User: The target is a PIN domain-containing protein from a Micrarchaeota archaeon: MKENYVLCDASSLISLTGACLDSVIDFFHDKFRVKFVVPQSVEYEAVARPLSLKTKIYCFSALRIQNLINKRAIEVVPESKDEKTKELMKQGNHIYHAAGKSLKLIQKGETEMLILSRELNIPSLLMDERTTRFLIESPITLKKHLEDEFHTHIMVNKKSLMSFSNRVKGMNVIRSTELVYTAYEEGFFSKFGSKESEAAEAALYRLKYAGCAVSFNELKEYSKMMK

The starting nanobody, numbered sequentially like the target, is: EVQLAESGGGLVEPGGSLRLSCAASGRIEDFSRVGWGRQAPGKQRELVATIRRDGKINYVDSVKGRFTISRDNAKNTVYLQMNSLKPEDTAVYYCNARAWRFGKGLFDSWGQGTQVTVSS

In silico complex, binder last:
């Protein structure tokens, strides 16, 4: 088990670097010896493709992620070519049903990350996608969330849930906001002295405006414990 | 996995005081922060007071000036002194510890809780 490794998706890295928080990656790498890794497909999506577009606005996060790779704070690993991605995605998308129809909650990209996590023995995933996190960590909470969203009873296929849960057992998902908040608790913003809490709060708001799918209510909850 | 055991809850009149204690089965210095949360009937659990590893303390606005968190690292114990208690402070109070753990990511541990009731 690669316990100090974190497998990262493209969107979380784009948000972190777009918010100028790439030094949070350095902080965990240097202080906690965390090994951040990306599959080659994520490196292509977040770095190689944006840089080839030549429009300057696409280069900001791409150049910052490239810098993290060049200095080995992020390692690129081979992507999975596992045919089982379709099977796992089908299982995940047949767990919850509204009005007799299955709800498609997990996409190919997320499923590939779960497959690769298993293949590399890397249980920790940096991923901002909330639904996949609930599916792995709290299917009951996801059921309630879906019932609130669709205003209807959600049926759970227990065979599909059990099969999927066995395939993802031991995995955990870390959102970019949680990574930044943990950095705050470990003193990353201490250089701002009396303004430490203000700097951390500002960083979390920068993540939202850089494209992180975090709500203002979630940001307010973080702010309550940073004062 | 650390186990957290709370004590010191009870019934108190408005304006009264209580001191909660939390005994940890392991070293509390090993966590990024320790703290206290509470859950009132029908509401979500909320953190109310925390101490980071470096000693920095935070409170939510609703308890600032009335609650004081402290710790004794030698005894692996966290305390919450609650003064000027109000009926809205009525809740189950939970001890909490949070850390980054290699291979497990972020880790939150919560105790079983102790009831605090402020009569109306």

Advisor: All structures and binding effects described here come from computer prediction, not laboratory measurement.

User: Binder R98 contacts target Y181, hydrogen-bonds to T182 and forms a salt bridge with E185. Does R98->E gain or lose affinity?

Advisor: It loses much of its predicted affinity, and no reliable pose emerges. The reversed charge probably repels target E185.

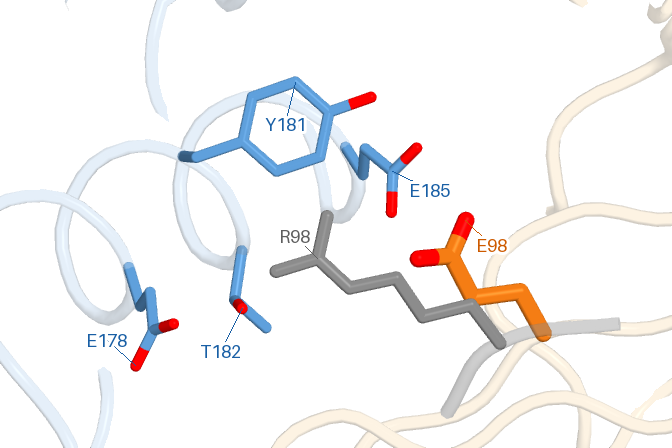
R98->E near target Y181, T182 and E185, with the old side chain gray, the new orange and target residues blue. Only one of the repeated predictions is pictured each time, with dashes for its possible hydrogen bonds; some don't hold up in repeat predictions, and the text doesn't count them.

User: Binder S32 hydrogen-bonds to target E186, while binder T50 and N58 contact target M225, N58 also bonding to its backbone. Do S32->D, T50->I and N58->I hold the target more firmly?

Advisor: No, far less firmly in the prediction, with no trustworthy pose. Aspartate may repel target E186, and isoleucine's side chain cannot hydrogen-bond, but the effects are inseparable.

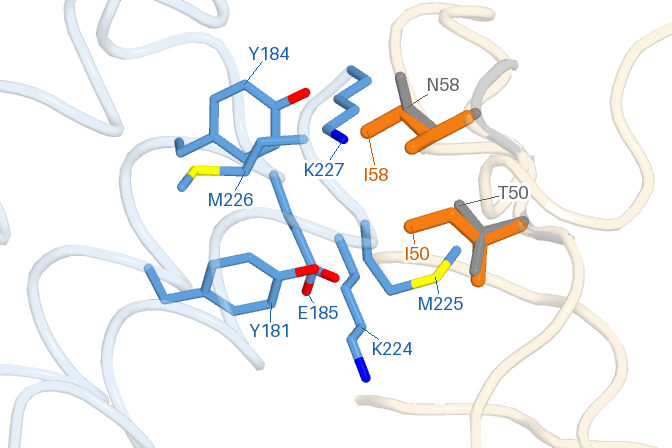
N58->I and T50->I, overlaid on the earlier pose near target M225 and M226.

User: Binder R52 pairs with target E196 and hydrogen-bonds to the backbone of Y184 and E185. Does R52->G improve binding?

Advisor: No, predicted binding is far worse, and the binder's placement is uncertain. Glycine has no side chain to supply those bonds, which likely explains the loss.

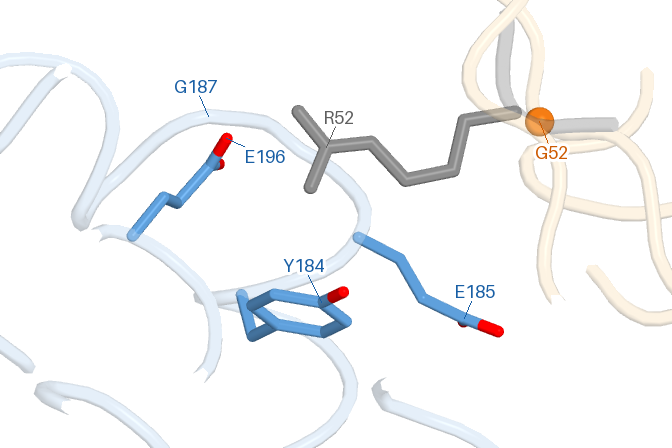
R52->G near target Y184, E185 and E196.

User: Binder S32 contacts target E186, binder N58 meets target M225 and M226, and binder F102 lies against target E3, N4, F32 and V34. Would S32->G, N58->P and F102->W destabilise the complex?

Advisor: Yes, it is likely destabilised. The hydrogen bonds from binder positions 32 and 58 disappear, the tryptophan rests on target F32 and R33, and binder D54 approaches the like-charged target E196. Any of these could contribute.

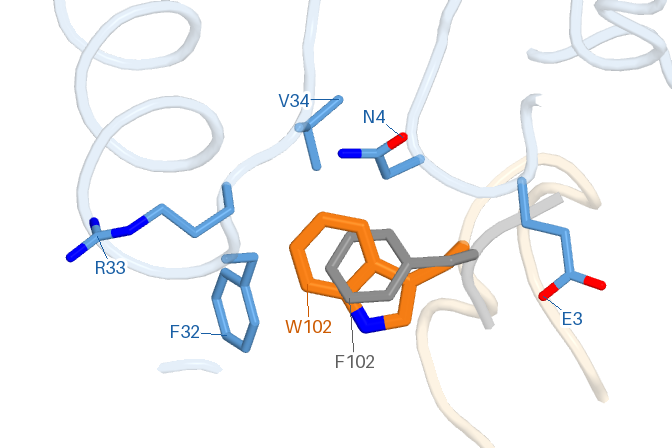
F102->W near target E3, N4, F32, R33 and V34.

User: Binder K56 forms a salt bridge with target E196. Does K56->Y damage the interface?

Advisor: Yes, predicted binding suffers. Tyrosine only grazes target E196, and binder T50 and N58 lose hold of target M225. The missing charge pair is a plausible cause.

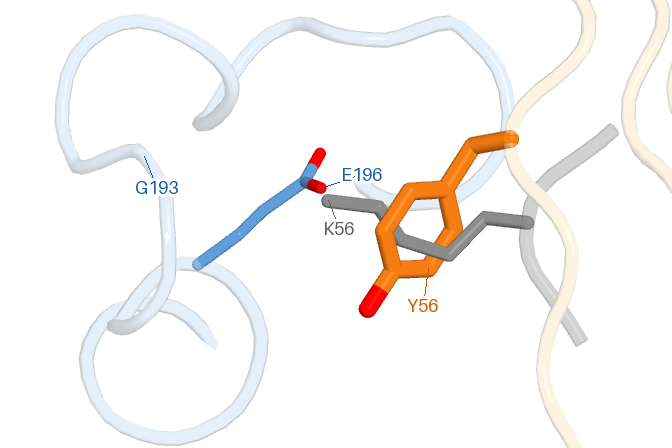
K56->Y near target G193 and E196.

User: Binder K56 and R98 pair with target E196 and E185 respectively, while binder G105 brushes target S124, N172 and I174. Would K56->R, R98->K and G105->S make a stronger or weaker candidate?

Advisor: Weaker, the prediction suggests, with no dependable pose. Preserving charge is apparently not enough. Side-chain shape or glycine's flexibility may matter.

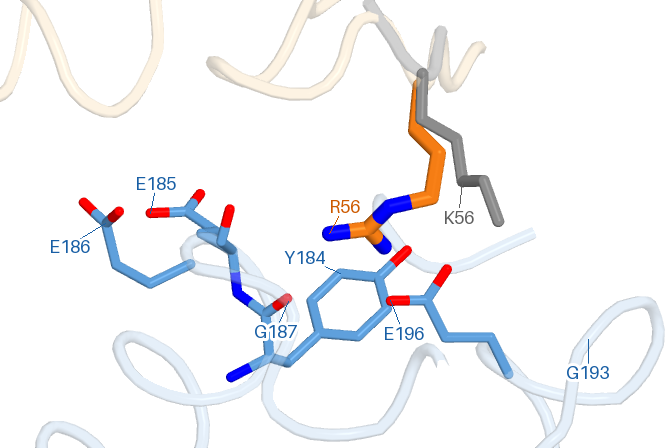
K56->R, overlaid on the earlier pose near target Y184 and E196.

User: Binder D108 has no steady target contact. Does D108->N gain or lose affinity?

Advisor: It gains predicted affinity and becomes the best design so far. The asparagine makes no steady contact either, though binder N58 gains a hydrogen bond to target K227's backbone. Removing a negative charge may suit this acidic site, but local contacts do not explain the gain.

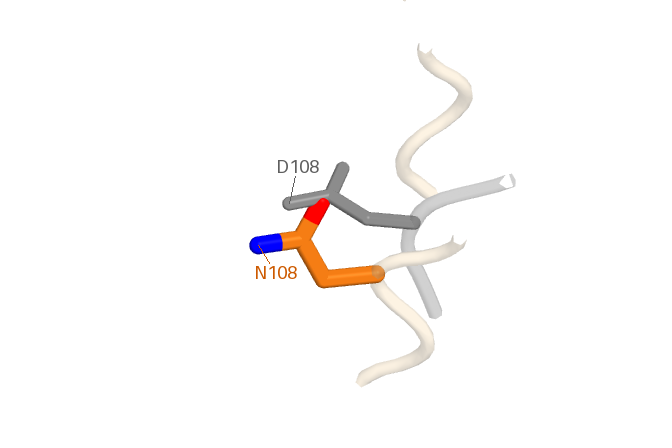
D108->N, with no target residue close enough to draw.

User: Binder Y59 skims target K224 and M225. Does adding Y59->Q hold the target more firmly?

Advisor: No, it is predicted to bind less firmly than the best design so far. Glutamine just reaches target K227, and such faint contacts offer no clear reason.

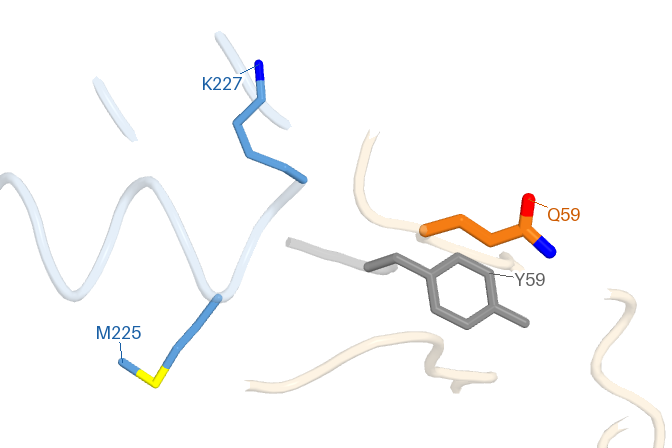
Y59->Q near target M225 and K227.

User: Binder F102 now rests against target N4. Does F102->P improve binding?

Advisor: Yes, predicted binding goes up, and the substitution is kept alongside D108->N. Proline contacts target E3, and binder R33 gains a hydrogen bond to target Y181, although bonds to target Y184 and K227 are lost. Proline may favorably constrain the CDR3 loop.

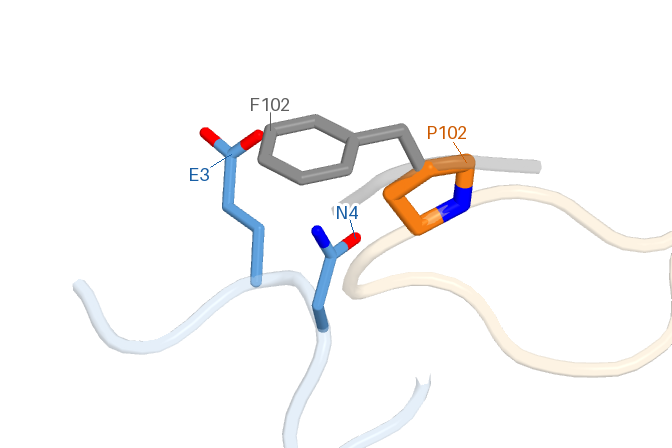
F102->P near target E3 and N4.

User: Binder K56 now bonds with target S197 as well as E196. Would K56->S destabilise the complex?

Advisor: Yes, the modelled complex is greatly destabilised. Serine makes no lasting contact, and binder R33 loses its bond to target Y181. As with tyrosine, losing the long, positive side chain seems costly.

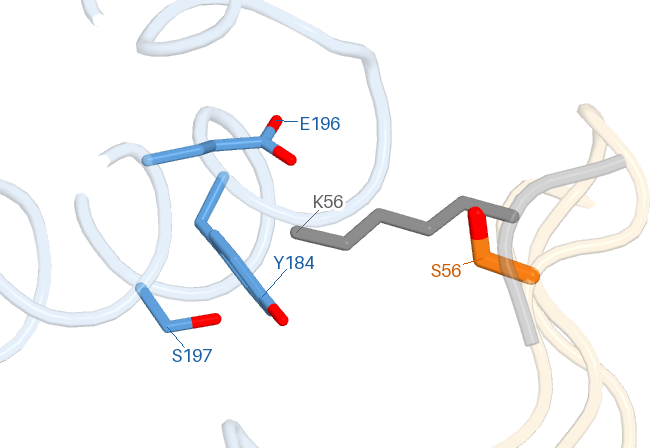
K56->S near target Y184, E196 and S197.

User: Binder P102 touches target E3, binder L106 touches target I174, E178 and T182, and binder F107 has no steady partner. Do P102->R, L106->I and F107->V damage the interface?

Advisor: No, they are predicted to benefit binding, and all three carry forward. Arginine contacts target E3 and N4, isoleucine retains target I174 and E178, and valine has no steady contact. Binder S32 also gains contact with target E185. Positive charge near target E3 may help, but no substitution is tested alone.

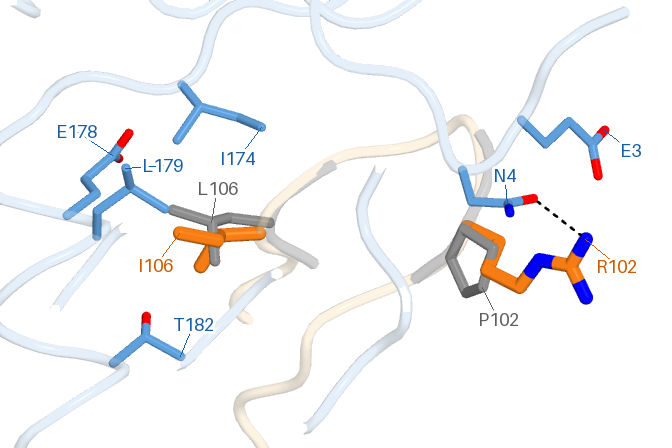
L106->I and P102->R near target E3, N4, I174 and E178.

User: Binder F31 grazes target E186, binder R52 grips target Y184, E185 and E196, and binder R53 pairs with target E186 near K31. Would F31->Y, R52->A and R53->N make a stronger or weaker candidate?

Advisor: Far weaker, by prediction. Tyrosine remains peripheral, alanine touches target E185, and asparagine hydrogen-bonds to target E185 and E186. Both arginine salt bridges vanish, as do CDR3's bonds to target N172, probably outweighing the new contacts.

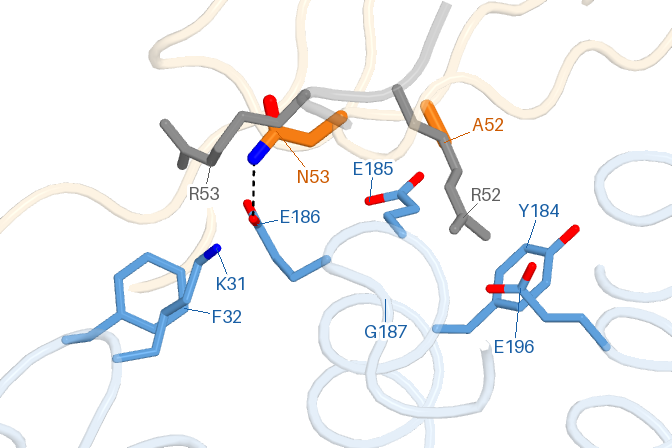
R52->A and R53->N near target E185, E186 and E196.

User: Does R52->W alone, replacing that same partner of target Y184, E185 and E196, gain or lose affinity?

Advisor: Predicted affinity falls sharply, leaving no credible pose. Bulk apparently cannot replace arginine's charge and hydrogen bonds.

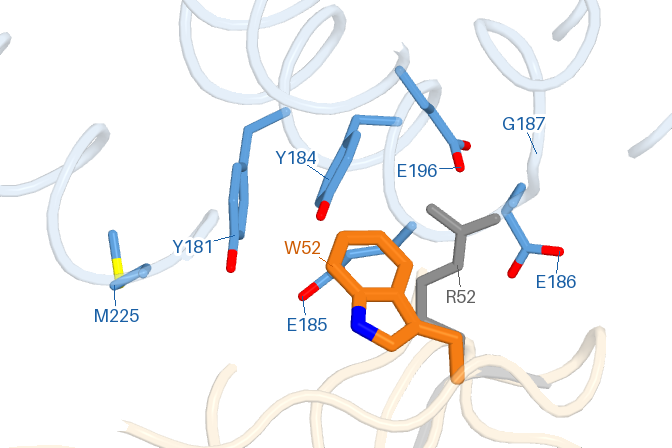
R52->W, overlaid on the earlier pose near target Y184, E185 and E196.

User: Binder S32 contacts target E185 and E186, binder G103's backbone bonds to target E3 and N172, and binder K104 brushes target S124 and N172. Do S32->R, G103->Q and K104->Y hold the target more firmly?

Advisor: No, far less firmly in the model, and the new contacts are uncertain. Arginine may crowd serine's place, or losing glycine may distort the loop.

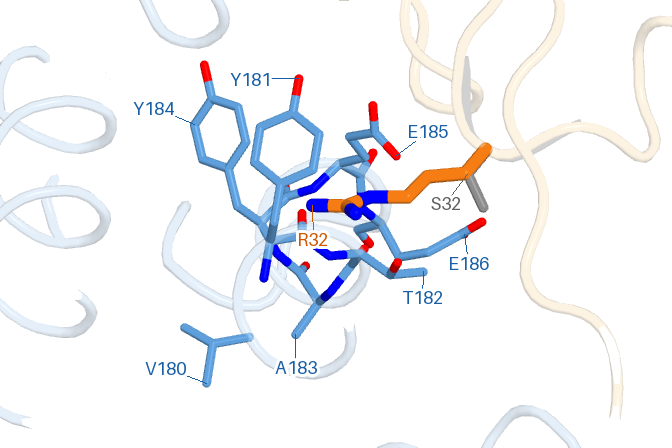
S32->R, overlaid on the earlier pose near target E185 and E186.

User: Binder F31 has only glancing contact with target E186. Does F31->M improve binding?

Advisor: No, predicted binding stays about the same, so phenylalanine remains. Methionine touches target E186 just as lightly, suggesting this side chain contributes little.

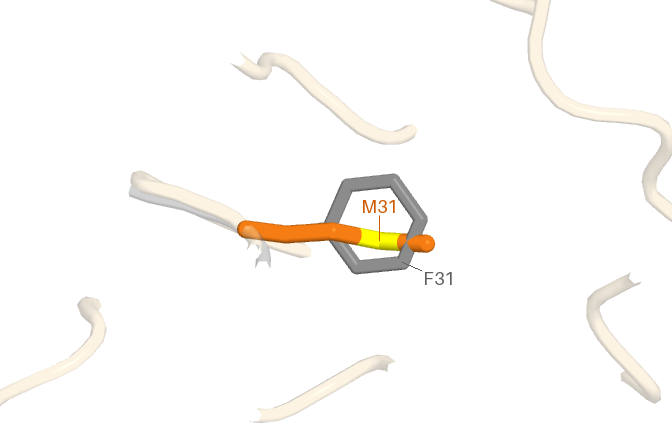
F31->M, with no target residue near enough to show.

User: Binder S32 bonds to target E186, binder R33 to target Y181 and E185, and binder K104 skims target S124 and N172. Would S32->G, R33->K and K104->R destabilise the complex?

Advisor: Yes, it is expected to be less stable. Binder K33 preserves its predecessor's contacts, R104 stays peripheral, and R102 gains a salt bridge to target E3. However, hydrogen bonds to target E186 and N172 disappear, and binder W100 loses target L179. These losses may jointly explain the decline.

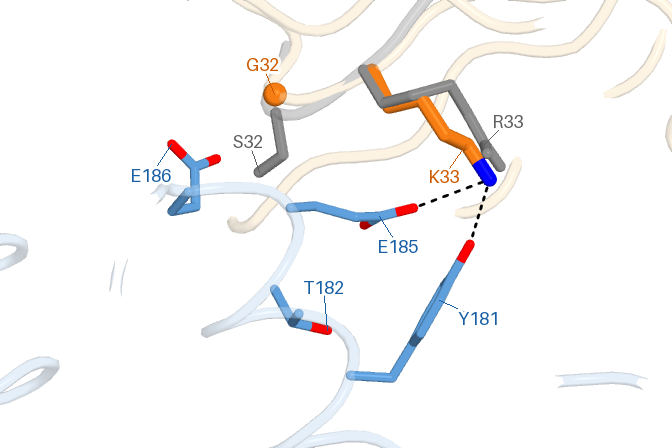
R33->K and S32->G near target Y181, E185 and E186.

User: Which design is best overall, and what does this target want?

Advisor: The best carries F102->R, L106->I, F107->V and D108->N. It has a confidently modelled interface and is predicted to bind far better than the start: EVQLAESGGGLVEPGGSLRLSCAASGRIEDFSRVGWGRQAPGKQRELVATIRRDGKINYVDSVKGRFTISRDNAKNTVYLQMNSLKPEDTAVYYCNARAWRRGKGIVNSWGQGTQVTVSS

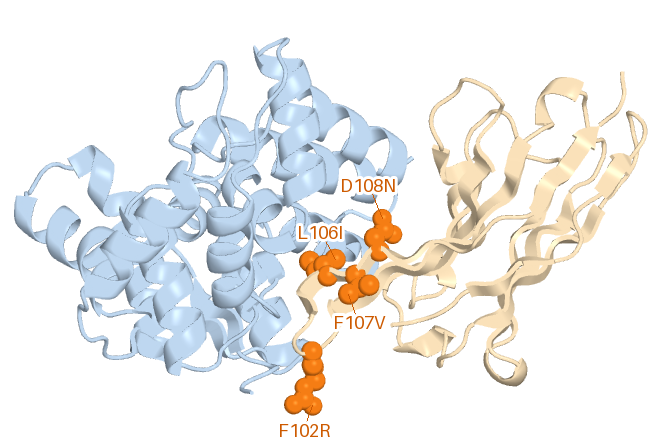
The final complex, with the target pale blue, the binder pale orange and changed side chains as orange spheres.

The predictions favor long, positive side chains facing the target's glutamates: binder R33 and R98 at target E185, binder R53 at target E186, and binder R52 and K56 at target E196. Single substitutions support R52, K56 and R98 most directly. A small hydrogen-bonding residue seems to suit binder position 32.

Binder W100, never varied, covers a hydrophobic patch of target V6, F28, F32, V34, I174 and L179, while the aliphatic binder I106 meets target I174 and E178. Binder glycines 103 and 105 supply backbone bonds to target N172. Position 102 needs no aromatic ring, and position 108 does better with asparagine than aspartate.

The predictions argue against removing the salt bridges, placing acids opposite the glutamates and, more tentatively, replacing those loop glycines or binder S32.